# Editing a minibinder against a bacterial Rieske domain protein

The binder covers a patch of strands and loops on a bacterial Rieske domain-containing protein. This surface takes in the target's N-terminal segment, a group of hydrophobic side chains and a pair of positively charged arginines.

Target sequence: MSQRIKMCQVNELPAGRVVEKRIMARRVAVFNDRGTFYAIESDCKHMKASLAAGEVAEGVVTCRWHQWKYDLRTGECLGRPGMRLRTYPVEIVDDTIILVV

Starting binder, 92 residues: GKKKKKSMFEELKEQFIEFVEENEDFYNSQQILDFLLDEIKEQLEEAEDPKDKKKLKKFYKKVRKIKKKSGKMSVKELKKVMIKIFEKIFKQ

Computed backbone of the complex, before any changes:
């Protein structure tokens, strides 16, 4: 059965903000890109730098350390087939952002 | 310099304990075990060593059995039970 994690309120995550939580062995971040919320593993596959510190533009997050880029919708590392981060469905319930795990 | 490495099972035990302590007011025991089961499933997909896969499958089955019995178990009781399970299964 799917689990649900409350991440934050919608008003706490305007465009350009990020929230990150640890769920067991994984860090997960929610990004607001132009009004759309994306949830993705935040440990970059390269050196496990947090993508929460990365730059987001047009549905792509760029890791700050070595500029690896990930599609926020799919988790795919651009230009590196087979390097994929897990993504999570996002639900909004009563202005609360919820991840489905 | 590389730091000394803990086994993945010792790390998972520590991360489980942290998760429980940070979240015990928000989730019941069955929900906490569901988070653990999801993590074990992810580690199974990532594991390359057949011996690690076998241990993870065994652990997964054990956690599922505990979940079936955990309906009225408090989170504090669950923590004690799971610490023993982690220590027994991965002590080797």
């Amino acid at each position: 059965m799917s689990q649900r994690i409350k991440m934050c309120q919608v008003n706490e995550l305007p465009a350009g903000r990020v929230v990150e939580k640890r769920i067991m062995a994984r860090r997960v971040a929610v990004f607001n890109d132009r009004g759309t919320f994306y949830a993705i593993e935040s440990d970059c596959k390269h050196m496990k730098a947090s993508l929460a510190a990365g730059e987001v533009a047009e549905g792509v997050v760029t890791c700050r350390w070595h500029q690896w880029k990930y599609d926020l919708r799919t988790g795919e590392c651009l230009g590196r087939p087979g390097m994929r981060l897990r993504t999570y469905p996002v639900e909004i319930v009563d202005d609360t952002i919820i991840l489905v795990v | 310099g590389k730091k000394k490495k803990k086994s993945m099972f010792e790390e998972l035990k520590e991360q489980f304990i942290e998760f429980v302590e940070e979240n015990e007011d928000f989730y019941n025991s069955q929900q906490i075990l569901d988070f653990l089961l999801d993590e074990i499933k992810e580690q199974l997909e990532e594991a390359e060593d057949p011996k690690d896969k076998k241990k993870l499958k065994k652990f997964y089955k054990k956690v599922r059995k505990i979940k079936k019995k955990s309906g009225k178990m408090s989170v504090k009781e669950l923590k004690k039970v799971m610490i023993k399970i982690f220590e027994k299964i991965f002590k080797q």

In the starting design, Gln15, Phe16 and Phe19 of binder helix 1 gather around target Met24, flanked by Ile23 and Ala25. From helix 2, binder Phe35 reaches the same hydrophobic patch, while binder Asp38, Glu39, Glu42 and Glu46 form salt bridges with target Arg26 or Arg86.

All structures and binding effects here are computed rather than measured, and may be mistaken. Each variant is built on, and compared with, the best design so far.

## Q15L and D34N

Q15L with D34N is expected to leave binding about as it is. Binder Leu15 lies against target Met24 and Ala25 as the glutamine does, and binder Asn34 keeps the aspartate's contact with target Gln3. Elsewhere, binder Glu39 gains a hydrogen bond to the backbone of target Ala25, while some packing against target Val101 and Arg86 disappears, perhaps offsetting it. Neither edit is kept.

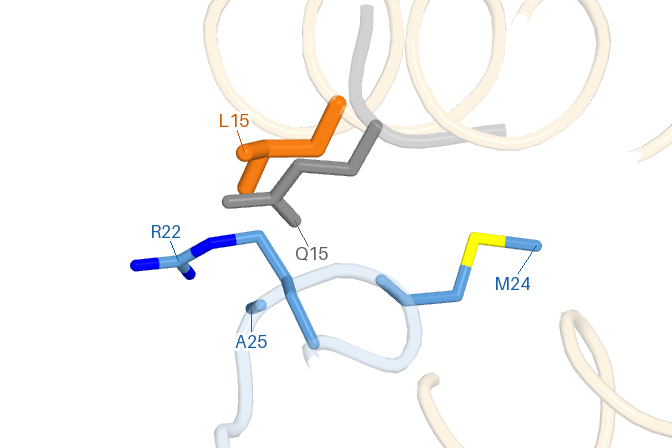
Q15L beside target Arg22, Met24 and Ala25, with the old side chain gray, the new one orange and target residues blue. Only one of the repeated predictions is pictured each time, with dashes for its possible hydrogen bonds; the discussion ignores those that don't recur across predictions.

## Q31S and L36Y

For Q31S with L36Y, the prediction is much weaker binding. Originally, binder Gln31 only grazes target Gln3, and binder Leu36 only grazes target Met24. The variant cannot be placed reliably on the target, so its contacts are unknown. A bulky tyrosine may fit poorly beside Met24, but either edit could be responsible. Both are dropped.

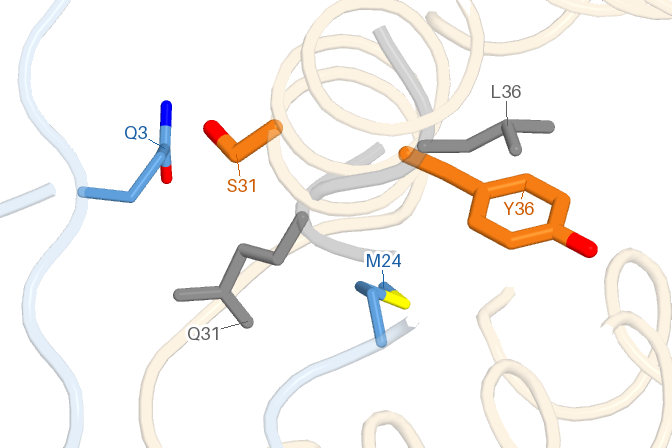
L36Y and Q31S with target Gln3 and Met24.

## Y27F and E46D

With Y27F and E46D introduced, predicted affinity falls. Binder Tyr27, in a loop, sits at the fringe of target Arg4 and Ile5, and binder Glu46 pairs with target Arg26. The edits remove a hydroxyl and shorten an acid, but without a trustworthy model of the complex the cause stays open. The starting design stands.

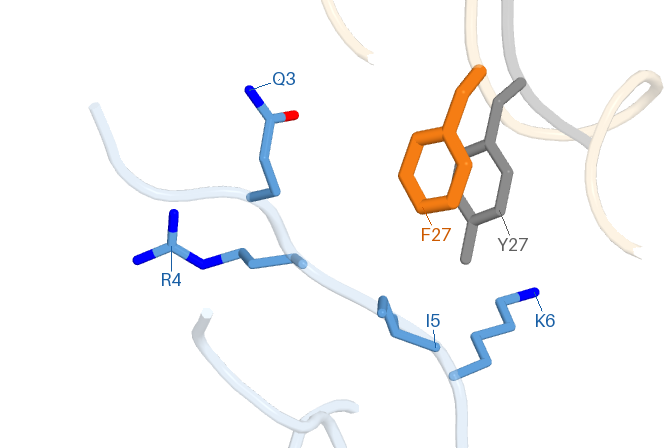
Y27F with target Gln3, Arg4, Ile5 and Lys6.

## F26I and F90A

F26I with F90A is expected to improve binding. Binder positions 26, in helix 1, and 90, in helix 4, make no lasting contact with the target before or after, so the contacts do not explain the gain. Removing the aromatic rings may change how the binder's own helices settle. Both edits are carried forward.

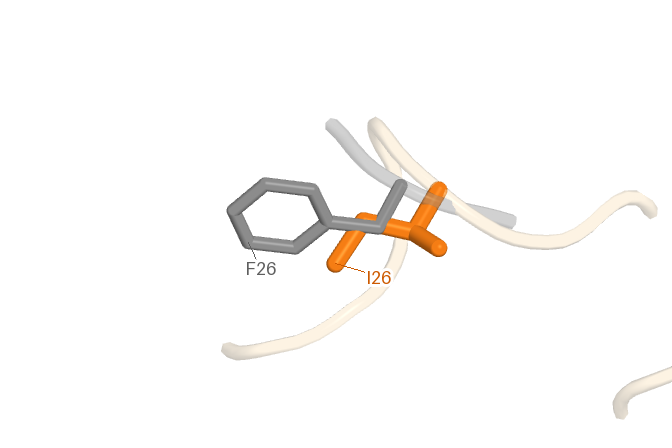
F26I, with no target residue near enough to be drawn.

## Q15A and D38I

For Q15A with D38I, the computed result is stronger binding. Binder Ala15 still touches target Met24 and Ala25 despite its smaller size. Binder position 38 exchanges a salt bridge with target Arg86 for packing against target Gln3 and Val101, the latter a natural partner for isoleucine.

Binder Glu45 and Glu46 now pair with target Arg86, and binder Glu42 with target Arg26, although binder Tyr27 loses a hydrogen bond to the backbone of target Arg4. The interface plausibly gains nonpolar contact while other acids take over the charge pairing. Both edits are kept.

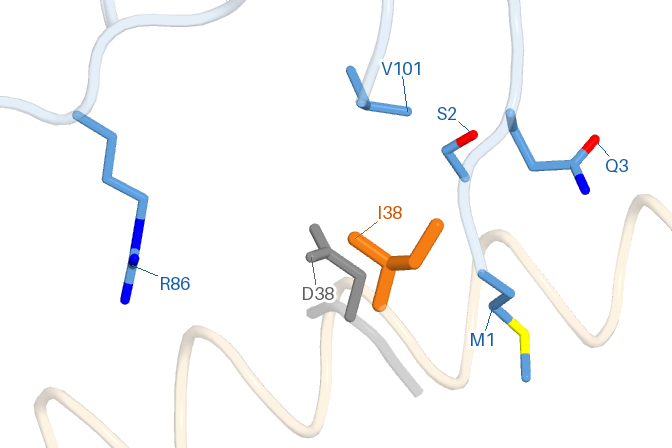
D38I with target Met1, Ser2, Gln3, Arg86 and Val101.

## L12A and F19M

With L12A and F19M in place, modelled affinity falls sharply. In the best design so far, binder Phe19 rests against target Ile23 and Met24, whereas binder Leu12 hardly reaches target Ala25. No dependable bound arrangement emerges for the variant. Flexible methionine may be a poor substitute for a broad, rigid ring, though its effect is not isolated. Neither edit is kept.

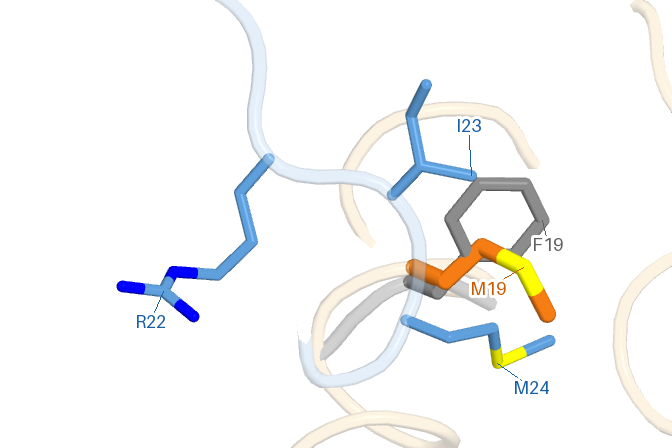
F19M, laid onto the earlier design's pose, with target Arg22, Ile23 and Met24.

## L36F and E39L

L36F with E39L is expected to weaken binding greatly. By now binder Leu36 lies against target Met24, and binder Glu39 touches target Met24 and Ala25 while pairing with Arg26. The variant's placement is uncertain. Phenylalanine could crowd the methionine, and leucine can offer neither a charge nor a side-chain hydrogen bond. Both edits are discarded.

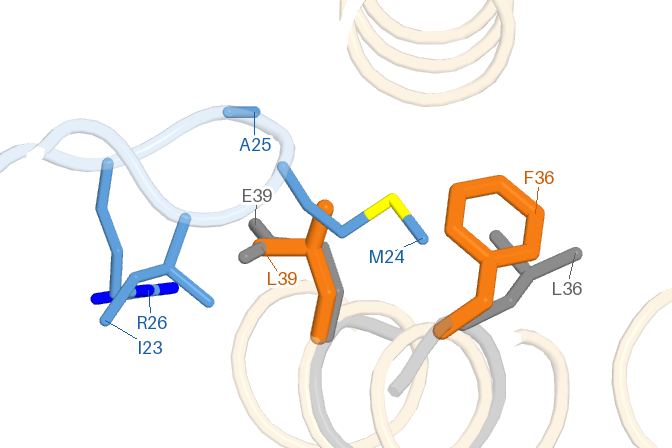
E39L and L36F, laid onto the earlier design's pose, with target Ile23, Met24, Ala25 and Arg26.

## F16L and L37I

For F16L with L37I, the prediction is a large loss of binding. Binder position 16 still meets target Met24, and binder position 37 still meets target Met1, but the salt bridge from binder Glu46 to target Arg86 is gone. These changes hardly account for so large a drop, and the exact shape of the hydrophobic side chains may matter. The edits are set aside.

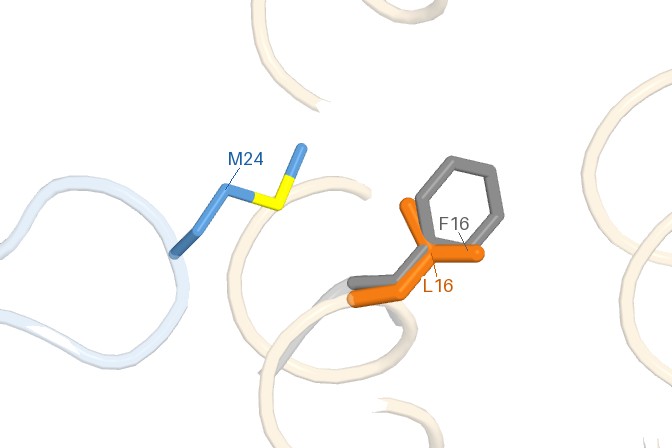
F16L with target Met24.

## F35I and E39N

With F35I and E39N introduced, predicted affinity rises. Binder Ile35 keeps the phenylalanine's contacts with target Gln3, Ile5 and Met24 but no longer reaches Ile23 or Val101. Binder Asn39 gives up the salt bridge to target Arg26, stays against target Met24 and Ala25, and hydrogen bonds to the backbone of target Ile23 and Ala25. Binder Tyr27 also gains a hydrogen bond to the backbone of target Lys6.

An amide can both donate and accept hydrogen bonds, which suits exposed backbone, and the smaller side chains may let helix 2 seat better. The edits share the credit and are carried forward.

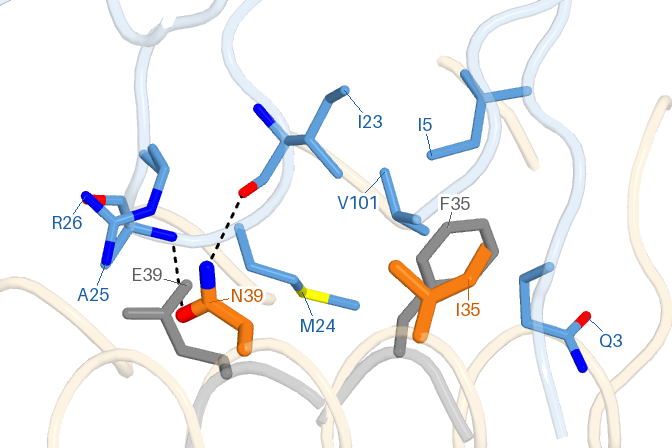
F35I and E39N with target Gln3, Ile5, Ile23, Met24, Ala25, Arg26 and Val101.

## L12I and F19I

L12I with F19I is expected to weaken binding severely. Binder Leu12 is marginal to the interface, while binder Phe19 covers target Ile23 and Met24. The variant finds no convincing position on the target. This second loss on replacing Phe19 suggests that its ring matters, although position 12 changes both times. Neither edit is retained.

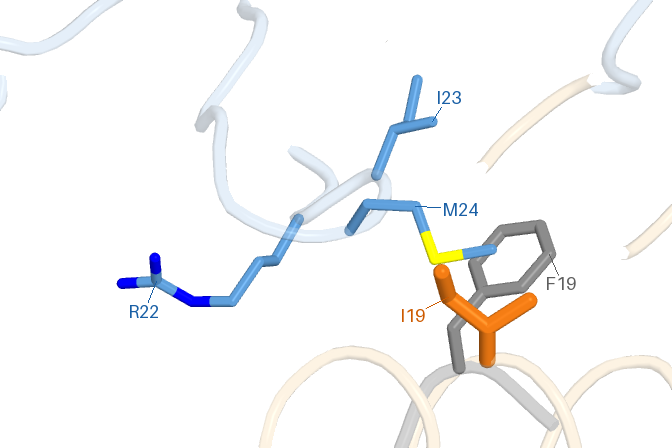
F19I, laid onto the earlier design's pose, with target Arg22, Ile23 and Met24.

## Y27I and E42D

For Y27I with E42D, computed binding is far poorer. In the best design so far, binder Glu42 forms salt bridges with target Arg26 and Arg86 and a hydrogen bond with target Tyr88. Aspartate may be too short for this network, and binder Ile27 cannot reproduce the tyrosine's hydrogen bond to target Lys6. The modelled complex is too uncertain to confirm either explanation, and both edits are dropped.

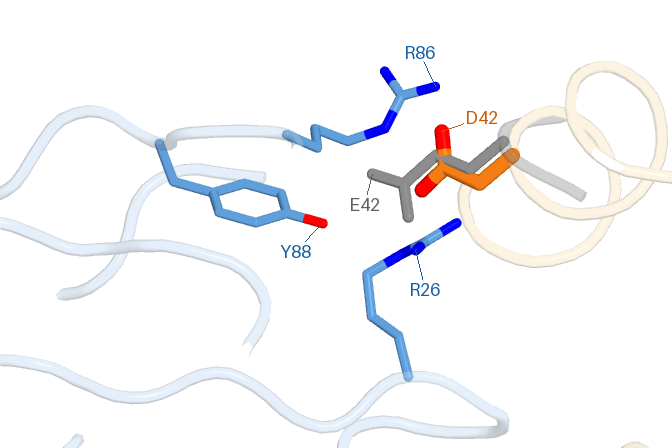
E42D, laid onto the earlier design's pose, with target Arg26, Arg86 and Tyr88.

## L36A and E42F

With L36A and E42F in place, predicted affinity drops steeply. Binder Phe42 lies against target Arg26, Arg86 and Tyr88 but makes none of the glutamate's polar bonds. Binder Ala36 scarcely reaches target Met24, which the leucine contacts, and binder Asn39 loses its hydrogen bonds to the target backbone. Lost charge pairing and looser packing probably both contribute. The edits are not kept.

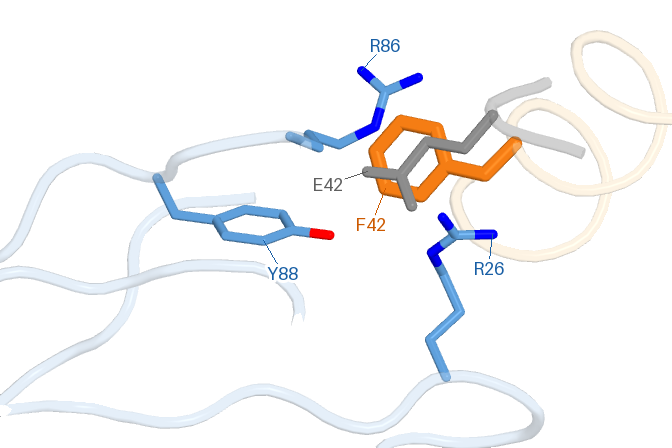
E42F with target Arg26, Arg86 and Tyr88.

## Y27L and E42R

Y27L with E42R is expected to make binding much weaker. Binder Arg42 still touches both target arginines, but puts a positive charge beside Arg86 in place of the salt bridges, which is likely repulsive. Binder Leu27 loses the tyrosine's hold on target Lys6, and binder Asn39 its hydrogen bond to target Ile23. A new contact between binder Leu37 and target Met1 apparently cannot compensate. Both edits are discarded.

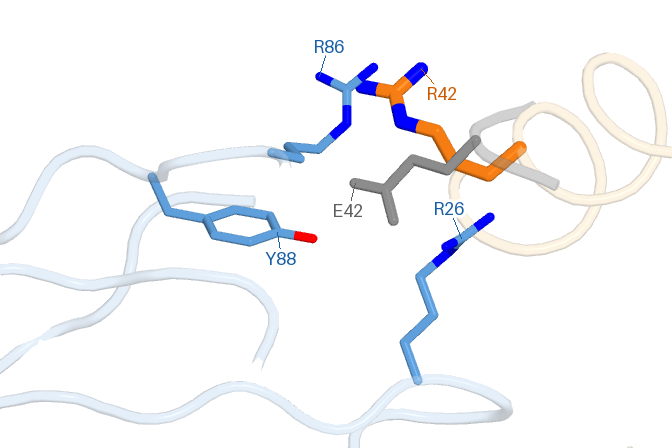
E42R with target Arg26, Arg86 and Tyr88.

## A15I and F16L

For A15I with F16L, the prediction is a steep decline in binding. Binder Ala15 and Phe16 both touch target Met24, and their replacements cannot be located with any certainty. Branched isoleucine may be awkward in this helix. F16L also appears in a second heavy loss, suggesting that the ring is valuable, though it is never changed alone. Neither edit is kept.

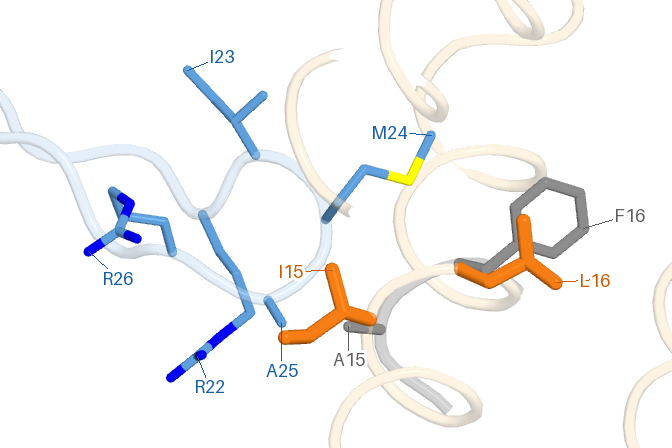
A15I and F16L, laid onto the earlier design's pose, with target Arg22 through Arg26.

## L12N and D34N

With L12N and D34N introduced, modelled affinity rises. Binder position 12 stays peripheral, with asparagine just brushing target Ala25. Binder Asn34 leaves target Gln3, to which the aspartate hydrogen bonds, and rests against target Met1. These contacts offer no clear reason for the gain, and D34N made little difference earlier alongside Q15L. Both edits are carried forward.

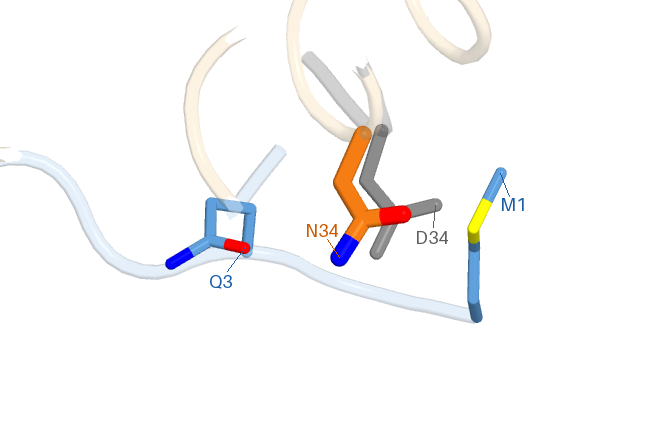
D34N with target Met1 and Gln3.

## E22N and V81I

E22N with V81I is expected to leave binding essentially unchanged. Binder positions 22, in helix 1, and 81, in helix 4, have no persistent contact with the target in either form, which fits the result. The best design so far stays as it is.

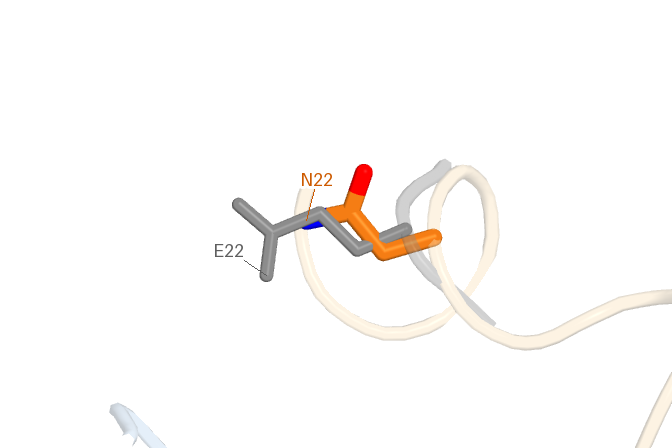
E22N, with no target residue close enough to be drawn.

## K41L and Q43L

For K41L with Q43L, the computed result is weaker binding. Binder position 41 stays off the target, while binder Leu43 settles against target Ala25, which the glutamine only skims. Meanwhile binder Ala15 loses its contact with that alanine, and binder Glu42 its packing against target Tyr88. The new contact may come at the expense of existing ones. Neither edit is retained.

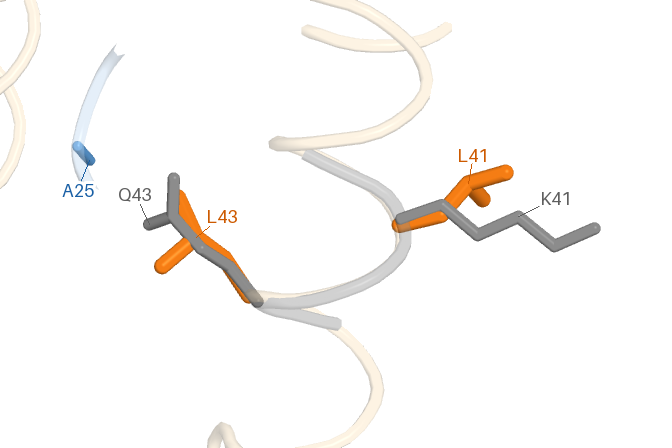
Q43L and K41L with target Ala25.

## Y27E and E46D

With Y27E and E46D in place, predicted affinity holds roughly steady. Binder Asp46 keeps the salt bridges to target Arg26 and Arg86, and remains near the like charge of target Glu41. Binder Glu27 loses the tyrosine's hydrogen bond to target Lys6, and binder Ile38 leaves target Ser2. New contacts may compensate: binder Glu18, Phe19 and Asn23 reach target Arg22, Ile5 and Lys21, respectively. The edits are not carried forward.

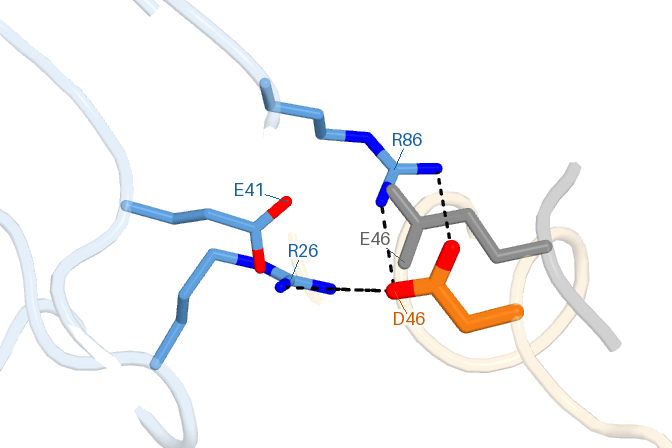
E46D with target Arg26, Glu41 and Arg86.

## L12N, Q15A, F26I, D34N, F35I, D38I, E39N and F90A together

The best design overall carries these eight edits. Its interface is modelled with confidence, and it is predicted to bind far better than the start.

Final sequence: GKKKKKSMFEENKEAFIEFVEENEDIYNSQQILNILLINIKEQLEEAEDPKDKKKLKKFYKKVRKIKKKSGKMSVKELKKVMIKIFEKIAKQ

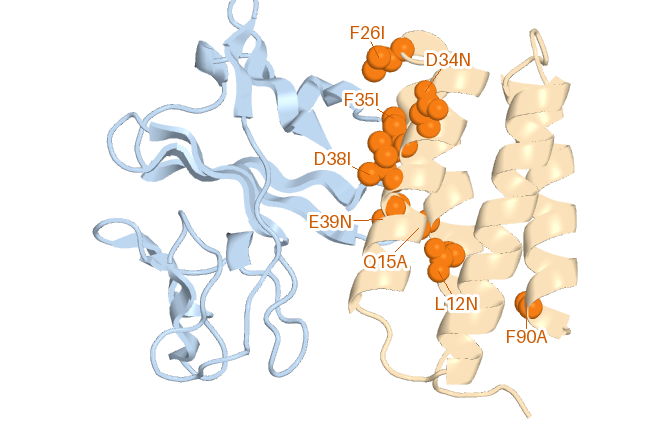
The whole final complex, with the target pale blue, the binder pale orange and side chains that differ from the start as orange spheres.

The predictions favor a close hydrophobic fit around target Met24, supplied by a small Ala15, aromatic Phe16 and Phe19, and aliphatic Ile35 and Leu36 on the binder. Binder Ile38 extends this surface to the target's N-terminus and Val101, and binder Asn34 and Leu37 meet target Met1. A small amide is favored at binder position 39 in combination with Ile35, although in the final model Asn39 shows only packing against target Met24, without its earlier backbone hydrogen bonds.

Opposite target Arg26 and Arg86, the predictions favor acids. In the final model, binder Glu42 pairs with target Arg26 and hydrogen bonds to target Tyr88, binder Glu45 pairs with target Arg86, and binder Glu46 pairs with both arginines. There is some latitude at binder positions 27 and 46, where glutamate and aspartate, respectively, are tolerated together.

The changes to avoid in the binder are removing the ring at 16 or 19, replacing Leu36 with an aromatic residue or alanine, and making Glu42 shorter, nonpolar or positive. Each accompanies a large predicted loss, but always alongside a second edit, so the preference at any single position remains an inference.